# A nanobody against a DUF6314 domain

A tyrosine stood on a loop of the DUF6314 domain-containing protein from Pseudonocardiaceae, just after two glycines, offering both an aromatic face and a hydroxyl group. It belonged to a site of strands and loops at which a 114-residue nanobody was modelled.

Target sequence: MQYWPVPDLAAYFGGAWRLDREIRTADGDPAGEVTGTATFTEAGGVLVYHEEGELRLGGYTGPVTRTLHYRPAGPGRAAVHFDHGGFFHDLDLRTGHWTADHPCRADFYRGEYCVTGAARWRQEWAVRGPAKDHVIVSRFTR

Starting nanobody: DVQLQESGGGLVQAGGSLRLSCAASGSIDSFFIVGWWRQAPGKEREFVARIYFMGQILLADSVKGRFTISIDSAENTLALQMNRLKPEDTAVYYCFAVNKKLYWGQGTQVTVSS

Predicted structure:
């Protein structure tokens, strides 16, 4: 797999992206999807990520929205925080690929970033825990 | 095959508080979404609140600042804390949960008197 290096996060991510998200069970079976948009906007030295979309899952349909703050930490690097300020994960996309961990109560979330072109990247988040069976893949294009 | 059972409903005066609980027959943490809807007499059901992937919360505008949704993993329950209740909050409150399928509870009545 050849990745697209991202030494300047603002230059690569800034602006609007199409969001296509797939939700799968641990067995790999499709369970749901999200379609929508995501934006990165520079504000006060921070990249503000905001997504809006429509979730369809098991007969449920409804809006989803999420805001994250990517706080720069050097070329290609950031500390990613939730909107309320809590730390989420670190990020280093100088090679265009990154794995991150986020412990949350009894569960463990493992994330993967893959940048695969000038206007194409994805994230995957797997949940590990006694009751876990979720994998969520988010694809971003423009 | 998943059963959801609400509790904690009742009669309360305006300005008061109630805490609803929803017990699940399976693990509450196994669902992609857990949340609450409500339906007042003669009205369509209305979204109230939900928790989604990684604890992401959405509240209806009509309840923001007054209602709080949470999961208690140790008790295997979903909770809705309702503060500063208004007569307009009078409704049957339904717990719901989503995995591959959408599951509903049977509902619990909340009545707010003026």
């Amino acid at each position: 797999m050849q990745y697209w290096p991202v030494p300047d996060l603002a230059a690569y991510f800034g602006g609007a992206w199409r969001l296509d998200r797939e939700i799968r069970t641990a067995d790999g079976d499709p369970a749901g999807e999200v379609t929508g948009t995501a934006t990165f906007t520079e504000a006060g030295g921070v990249l503000v990520y905001h997504e809006e979309g429509e979730l369809r899952l098991g007969g449920y349909t409804g809006p989803v929205t999420r805001t994250l703050h990517y706080r720069p930490a050097g070329p290609g690097r950031a500390a990613v925080h939730f909107d309320h300020g809590g730390f989420f994960h670190d990020l280093d996309l100088r090679t265009g690929h990154w794995t991150a961990d986020h412990p949350c109560r009894a569960d463990f979330y493992r994330g993967e970033y893959c940048v695969t072109g000038a206007a194409r990247w994805r994230q995957e988040w797997a949940v590990r825990g006694p009751a876990k069976d979720h994998v969520i893949v988010s694809r971003f294009t423009r | 095959d998943v059963q959801l059972q609400e509790s904690g409903g009742g009669l309360v005066q305006a300005g008061g508080s109630l805490r609803l609980s929803c017990a699940a027959s399976g693990s509450i943490d196994s669902f992609f979404i857990v949340g609450w809807w409500r339906q007042a007499p003669g009205k369509e059901r209305e979204f109230v609140a939900r928790i989604y992937f990684m604890g992401q919360i959405l509240l209806a505008d009509s309840v923001k600042g007054r209602f709080t949704i949470s999961i208690d993993s140790a008790e295997n329950t979903l909770a809705l804390q309702m503060n500063r209740l208004k007569p307009e909050d009078t409704a049957v409150y339904y717990c719901f949960a989503v995995n591959k399928k959408l599951y509903w509870g049977q509902g619990t009545q909340v009545t707010v008197s003026s």

Residues are numbered sequentially along each chain, without an antibody numbering scheme. That tyrosine, target Y60, met nanobody I33 from the first binding loop (CDR1) and F96 and V98 from the third (CDR3). The second loop (CDR2) lay against target residues including L55, V64, R66 and I136.

Every gain, loss and neutral effect described here was a computational estimate, and the structures too were computed, not measured. Each mutant was made from, and compared with, the best design up to that point, called the baseline.

## CDR1 and CDR2 at the nonpolar surface

When I33F was introduced into the starting nanobody, predicted binding declined sharply. The CDR1 isoleucine had rested on target L55 and Y60, whereas the mutant could not be placed on the target with confidence. Phenylalanine is also hydrophobic, so the likely difficulty was the size and shape of its rigid ring.

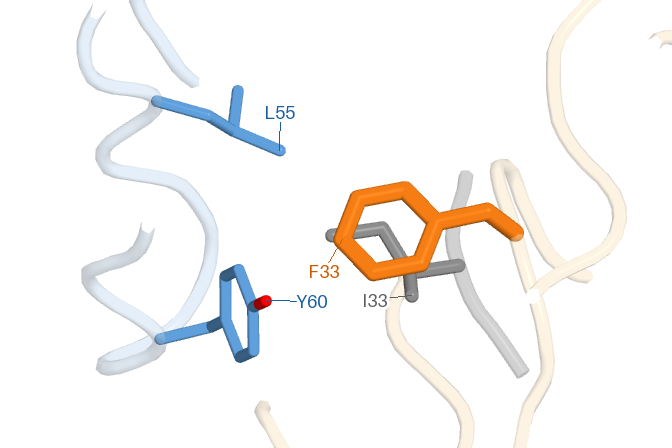
Nanobody I33F beside target L55 and Y60, with the old side chain in gray, the new one in orange and target residues in blue. Throughout, dashed lines are the polar contacts of just the one model drawn; the text follows the consensus of the predictions, so the two can differ.

Bearing S30L and Y52N, the nanobody was predicted to bind much less strongly. S30 in CDR1 had touched target A131, and Y52 in CDR2 had covered target L55 and V64. No reliable arrangement emerged for the mutant. A small polar amide seemed a poor substitute for a ring on those nonpolar side chains, although neither replacement was tested alone.

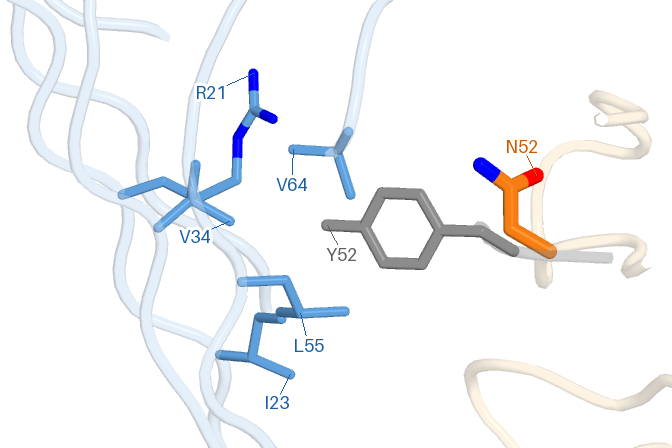
Nanobody Y52N with target R21, I23, V34, L55 and V64.

The mutant combining S27Y and I33F was expected to bind far less tightly than the baseline. S27 in CDR1 had only grazed target A131, and the new contacts were uncertain. Since I33F had caused a large decline by itself, the result revealed little about tyrosine at position 27.

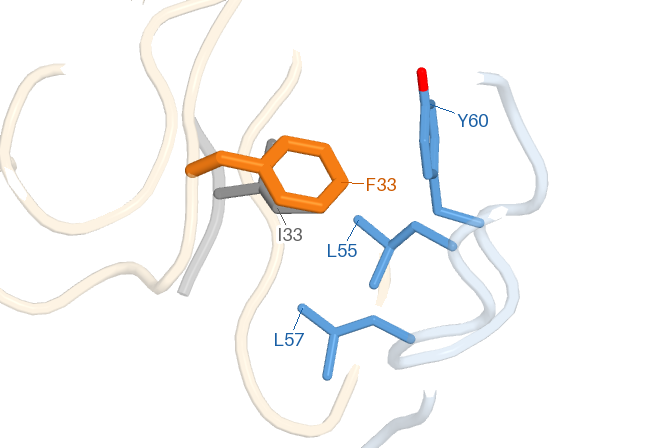
Nanobody I33F with target L55, L57 and Y60.

When Y52R was introduced, computed binding declined. The tyrosine's packing against target L55 and V64 gave way to a complex too uncertain to interpret. Arginine is large but flexible and charged, and this single replacement suggested that bulk alone could not stand in for the aromatic ring.

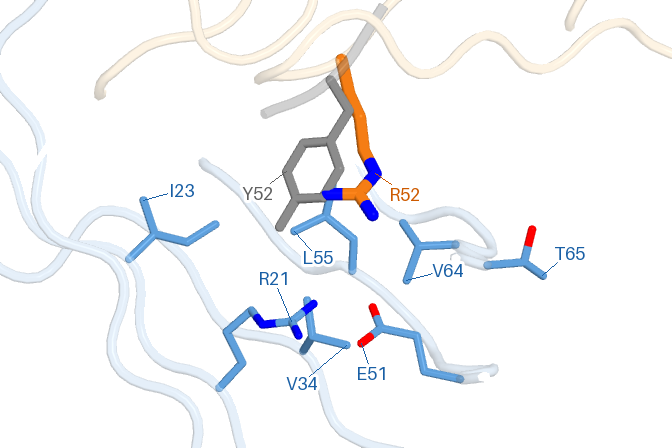
Nanobody Y52R amid target residues including R21, E51, L55 and V64.

With M54N in CDR2, the nanobody was predicted to bind less strongly. The methionine had lain against three target aromatics, F88, Y109 and W125. The mutant had no dependable placement, but the shorter, more polar asparagine was probably less able to mould itself to those rings.

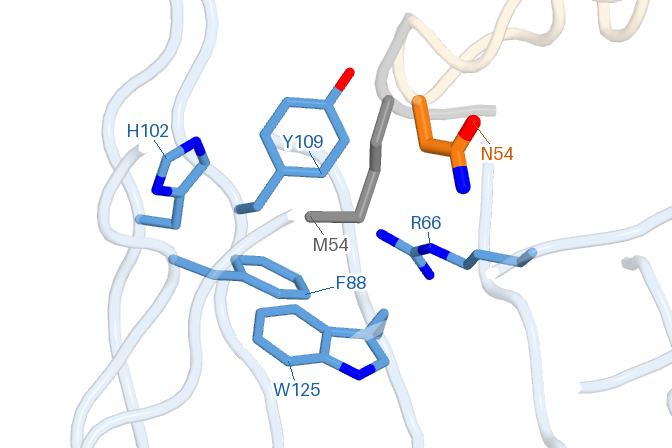
Nanobody M54N, laid onto the earlier design's pose, with target R66, F88, H102, Y109 and W125.

The S27Y and I33S mutant was expected to bind less tightly than the baseline. Its position on the target was also unresolved. Serine would supply little of the hydrocarbon surface that isoleucine had presented to target L55 and Y60, though S27Y could have contributed. The starting design remained the baseline.

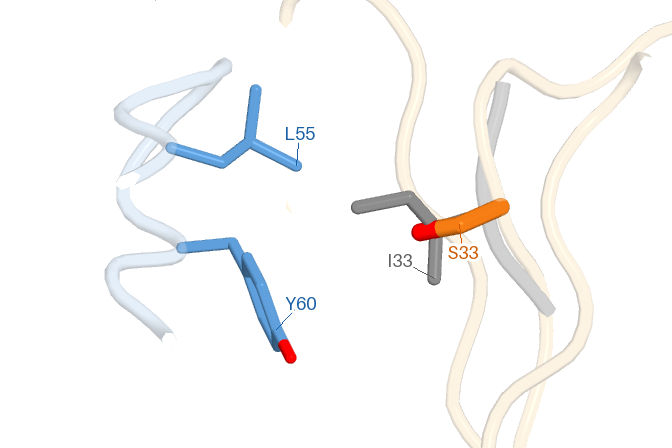
Nanobody I33S, laid onto the earlier design's pose, with target L55 and Y60.

## Around the tyrosine loop and the rim

When I33L and L102Q were introduced together, predicted binding improved, and both were carried forward. Nanobody L33 kept the contact with target Y60 but leaned on L57 in place of L55. In CDR3, L102 had touched target G59 and made a backbone-to-backbone hydrogen bond with G58; Q102 instead hydrogen-bonded to the G59 backbone. Nanobody V98 lost its packing on target Y60.

Leucine redistributes the volume of isoleucine, and glutamine suits the accessible backbone of a glycine-rich loop. Either could have supplied the gain.

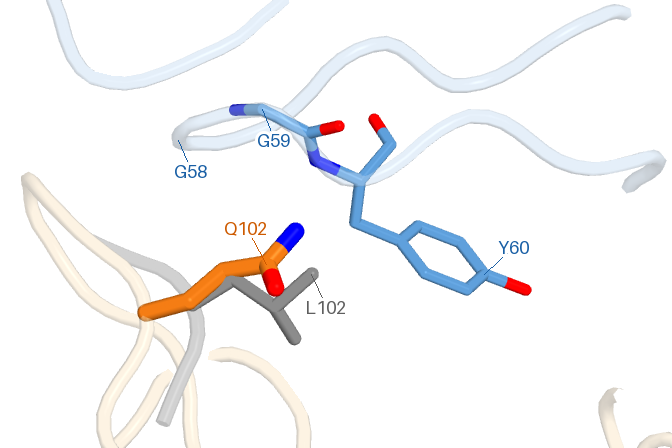
Nanobody L102Q beside target G58, G59 and Y60.

Bearing L33A, the nanobody was predicted to bind much less strongly than the new baseline. Leucine had spanned target L57 and Y60, and without it no trustworthy complex was obtained. A methyl group was presumably too short to fill that space. Together with the phenylalanine and serine mutants, this pointed to a preference for a medium-sized aliphatic side chain.

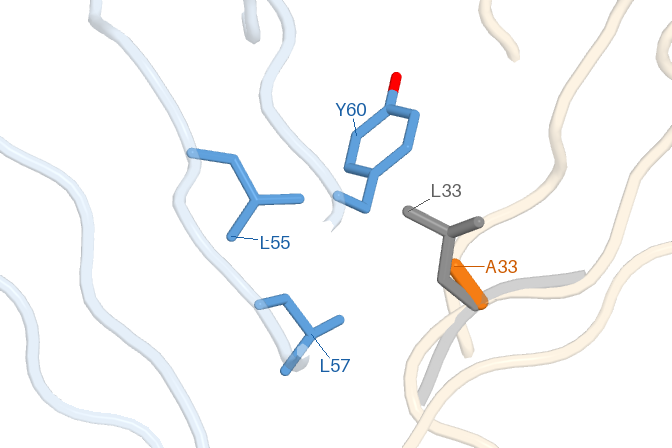
Nanobody L33A, laid onto the earlier design's pose, with target L55, L57 and Y60.

The S30A mutant was expected to bind about as well as the baseline. Alanine rested against target A131 just as serine had, suggesting that the hydroxyl added little at this CDR1 position. Serine was retained.

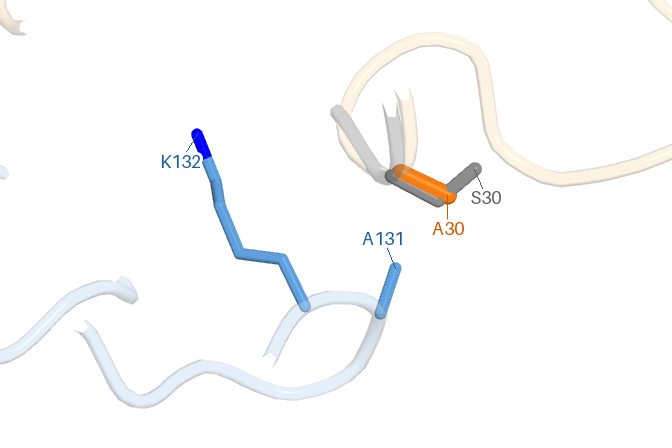
Nanobody S30A beside target A131 and K132.

When Y52A and K100Y were introduced, computed binding fell steeply. Nanobody Y52 had by then covered target I23, L55 and V64, whereas alanine scarcely reached L55. In CDR3, K100 had lain against target T25 and formed a salt bridge with target D29; tyrosine merely brushed A31 and G58. Elsewhere, nanobody V98 regained target Y60 and F53 lost target Y109. Removing either a nonpolar cover or a charge pair could have been costly, and their shares could not be separated.

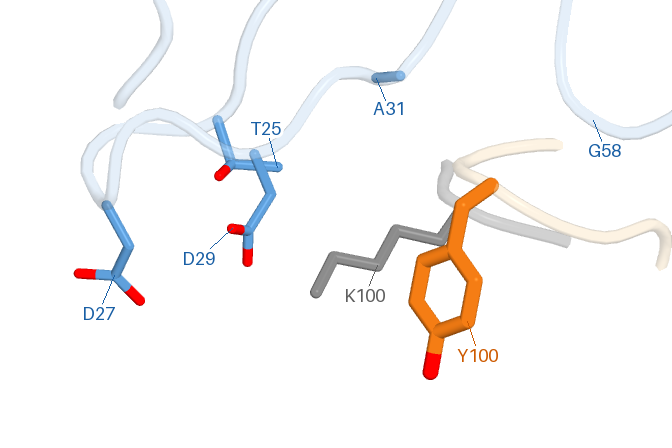
Nanobody K100Y with target T25, D27, D29, A31 and G58.

## CDR2 across the strands

Carrying G55D in CDR2, the nanobody was predicted to bind more strongly, and this mutant became the baseline. Glycine had made no steady contact, and aspartate only skimmed target F82. Its neighbours changed partners: nanobody F53 gained target I23 and H134 and left Y109, while nanobody M54 left F88 and Y109. Replacing a flexible glycine may have resettled the loop, but the aspartate's own contacts did not explain the gain.

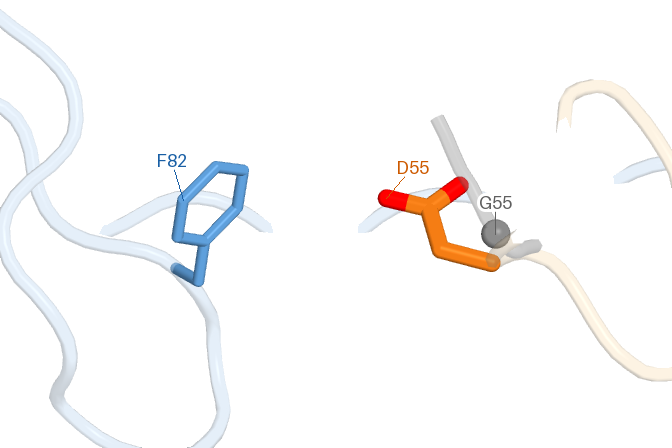
Nanobody G55D near target F82.

The S30N and F53Y mutant was expected to bind far less tightly than the baseline. Nanobody N30 hydrogen-bonded to the backbone of target A131, a residue that serine had simply touched. Nanobody F53 had packed against target I23, H134 and I136; tyrosine kept the latter two and added a hydrogen bond to H134. Polar groups must give up water to form such bonds, which may explain why they brought no net benefit, although the loss could not be assigned to either replacement.

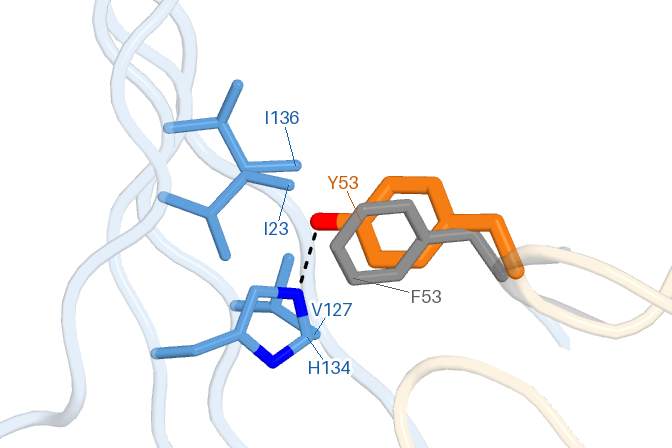
Nanobody F53Y with target I23, V127, H134 and I136.

When R50Y was introduced into CDR2, predicted binding dropped greatly. Arginine had hydrogen-bonded to the backbone of target P63, whereas tyrosine bonded to target Y60, and the nanobody shifted on the site. Nanobody D29 gained a salt bridge to target R105 and a backbone hydrogen bond with K132, and nanobody Y52 bonded to the target T65 backbone. However, nanobody S30, L33 and Y52 lost their packing on target A131, L57 and I23, respectively. The arginine had apparently helped to hold these surfaces in register.

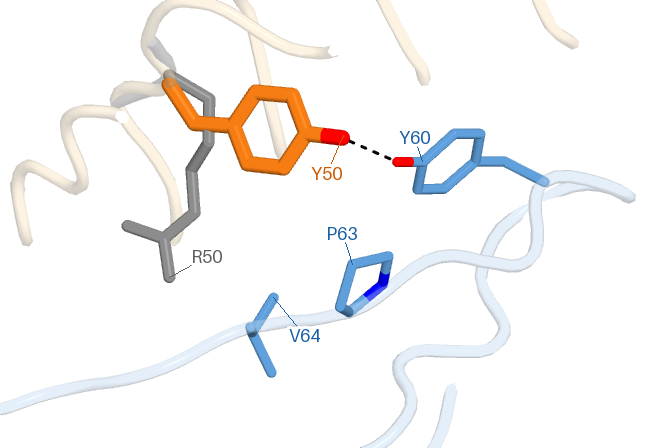
Nanobody R50Y, with the old binder laid onto the new pose, beside target Y60, P63 and V64.

Bearing F53L, the nanobody was predicted to bind more strongly, and the replacement was kept. Phenylalanine had touched target I23, H134 and I136, while leucine retained only I136. The contacts alone did not account for the improvement. One possibility was that the smaller side chain fitted against the strands with less strain than an aromatic ring.

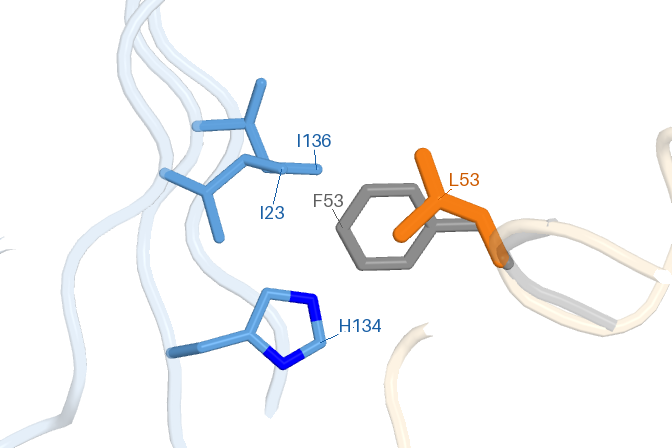
Nanobody F53L with target I23, H134 and I136.

## The hydrophobic patch and its polar borders

The F32L and Q56N mutant was expected to bind more tightly than the baseline, and both replacements were adopted. In CDR1, leucine preserved the ring's contacts with target I23, L57 and H134 but gave up A31. In CDR2, glutamine had lain against target R66, whereas the shorter asparagine hydrogen-bonded to the T65 backbone.

Nanobody R50 also gained packing and a hydrogen bond with target Y60, and nanobody Y52 reached target L57. The pair seemed to allow closer seating, though neither replacement could be credited separately.

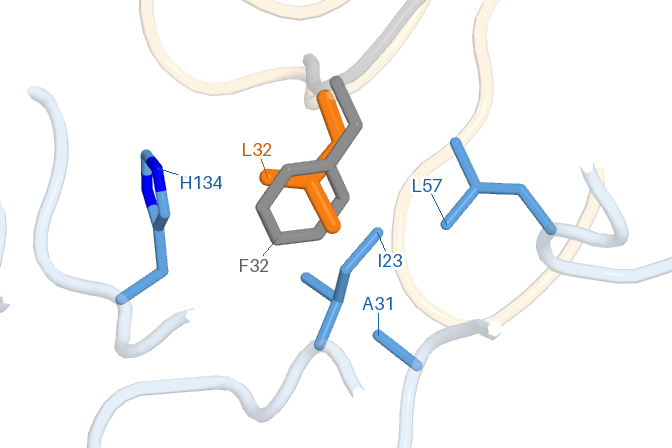
Nanobody F32L with target I23, A31, L57 and H134.

When N99D was introduced into CDR3, computed binding held about steady. Asparagine had made only glancing contact with target A31, L57 and G58, and aspartate did the same with A31 and L57. The added charge had no evident partner, and the baseline was left unchanged.

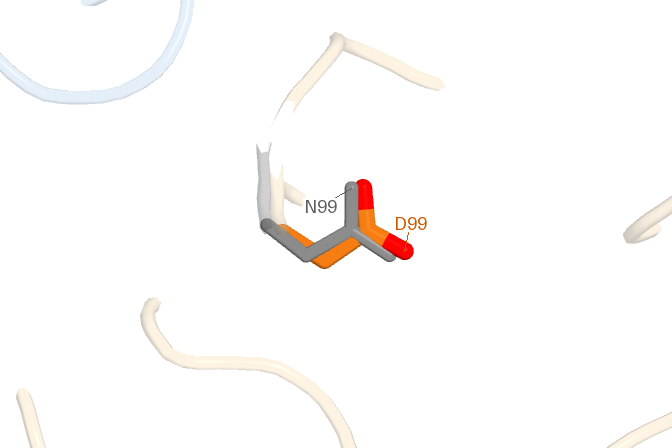
Nanobody N99D, with no target residue close enough to be drawn.

With D55S and L58P in CDR2, the nanobody was predicted to bind much less strongly. By this stage nanobody D55 formed a salt bridge with target R66, which serine reduced to a hydrogen bond. Nanobody L58 had rested on target P63, while proline hardly reached T65. Nanobody L33 and Y52 both lost target L57, although M54 regained target Y109, and V98 and Q102 gained packing on target Y60. The missing charge, the lost packing or proline's constraint on the backbone could each have contributed.

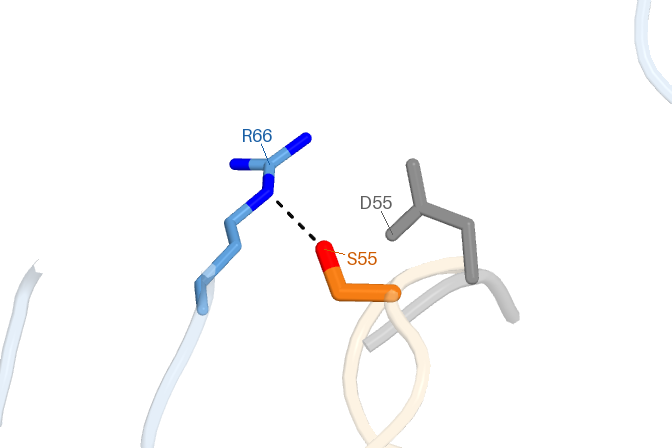
Nanobody D55S, with the old binder laid onto the new pose, beside target R66.

## The interface as a whole

The best design carried F32L, I33L, F53L, G55D, Q56N and L102Q. It was predicted to bind far better than the starting nanobody, and its interface was modelled with confidence.

Final nanobody: DVQLQESGGGLVQAGGSLRLSCAASGSIDSFLLVGWWRQAPGKEREFVARIYLMDNILLADSVKGRFTISIDSAENTLALQMNRLKPEDTAVYYCFAVNKKQYWGQGTQVTVSS

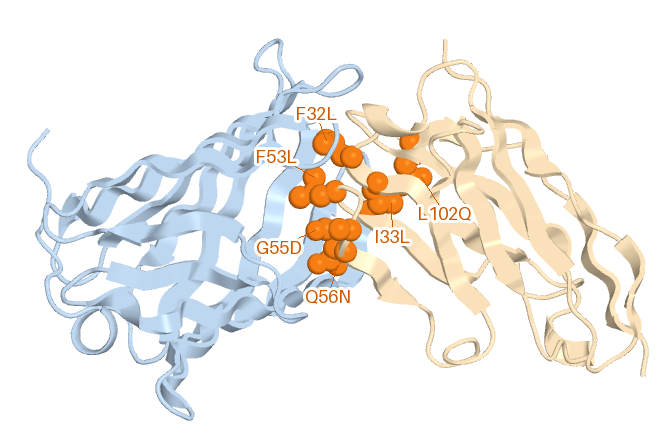
The final complex, with the target in pale blue, the nanobody in pale orange and side chains that differ from the start as orange spheres.

The predictions favored a closely fitted nonpolar cover for target I23, L55, L57, Y60, V64 and I136. On the nanobody, this meant a medium-sized aliphatic residue at 33, tyrosine at 52 and leucine at 53, with leucine at 32 supported as part of a pair. Nanobody F96 and framework F47 also lay against target Y60, and V98 against target L57 and G58, though these three were never varied.

Around that cover, the favored design placed nanobody R50, N56 and Q102 where they could hydrogen-bond to the target backbone at P63, T65 and G59, respectively. It also matched charges, with nanobody D55 facing target R66 and K100 facing target D27 and D29. Of these polar positions, only 50 and 55 were tested singly.

The predictions disfavored phenylalanine or alanine at nanobody position 33, tyrosine at 50, arginine at 52 and, in the starting design, asparagine at 54. Paired replacements cast less specific doubt on serine at 33 or 55, small residues at 52, tyrosine at 53 or 100 and proline at 58. Overall, they favored preserving the nonpolar fit, since new hydrogen bonds did not rescue the mutants that bore tyrosine at 50 or 53.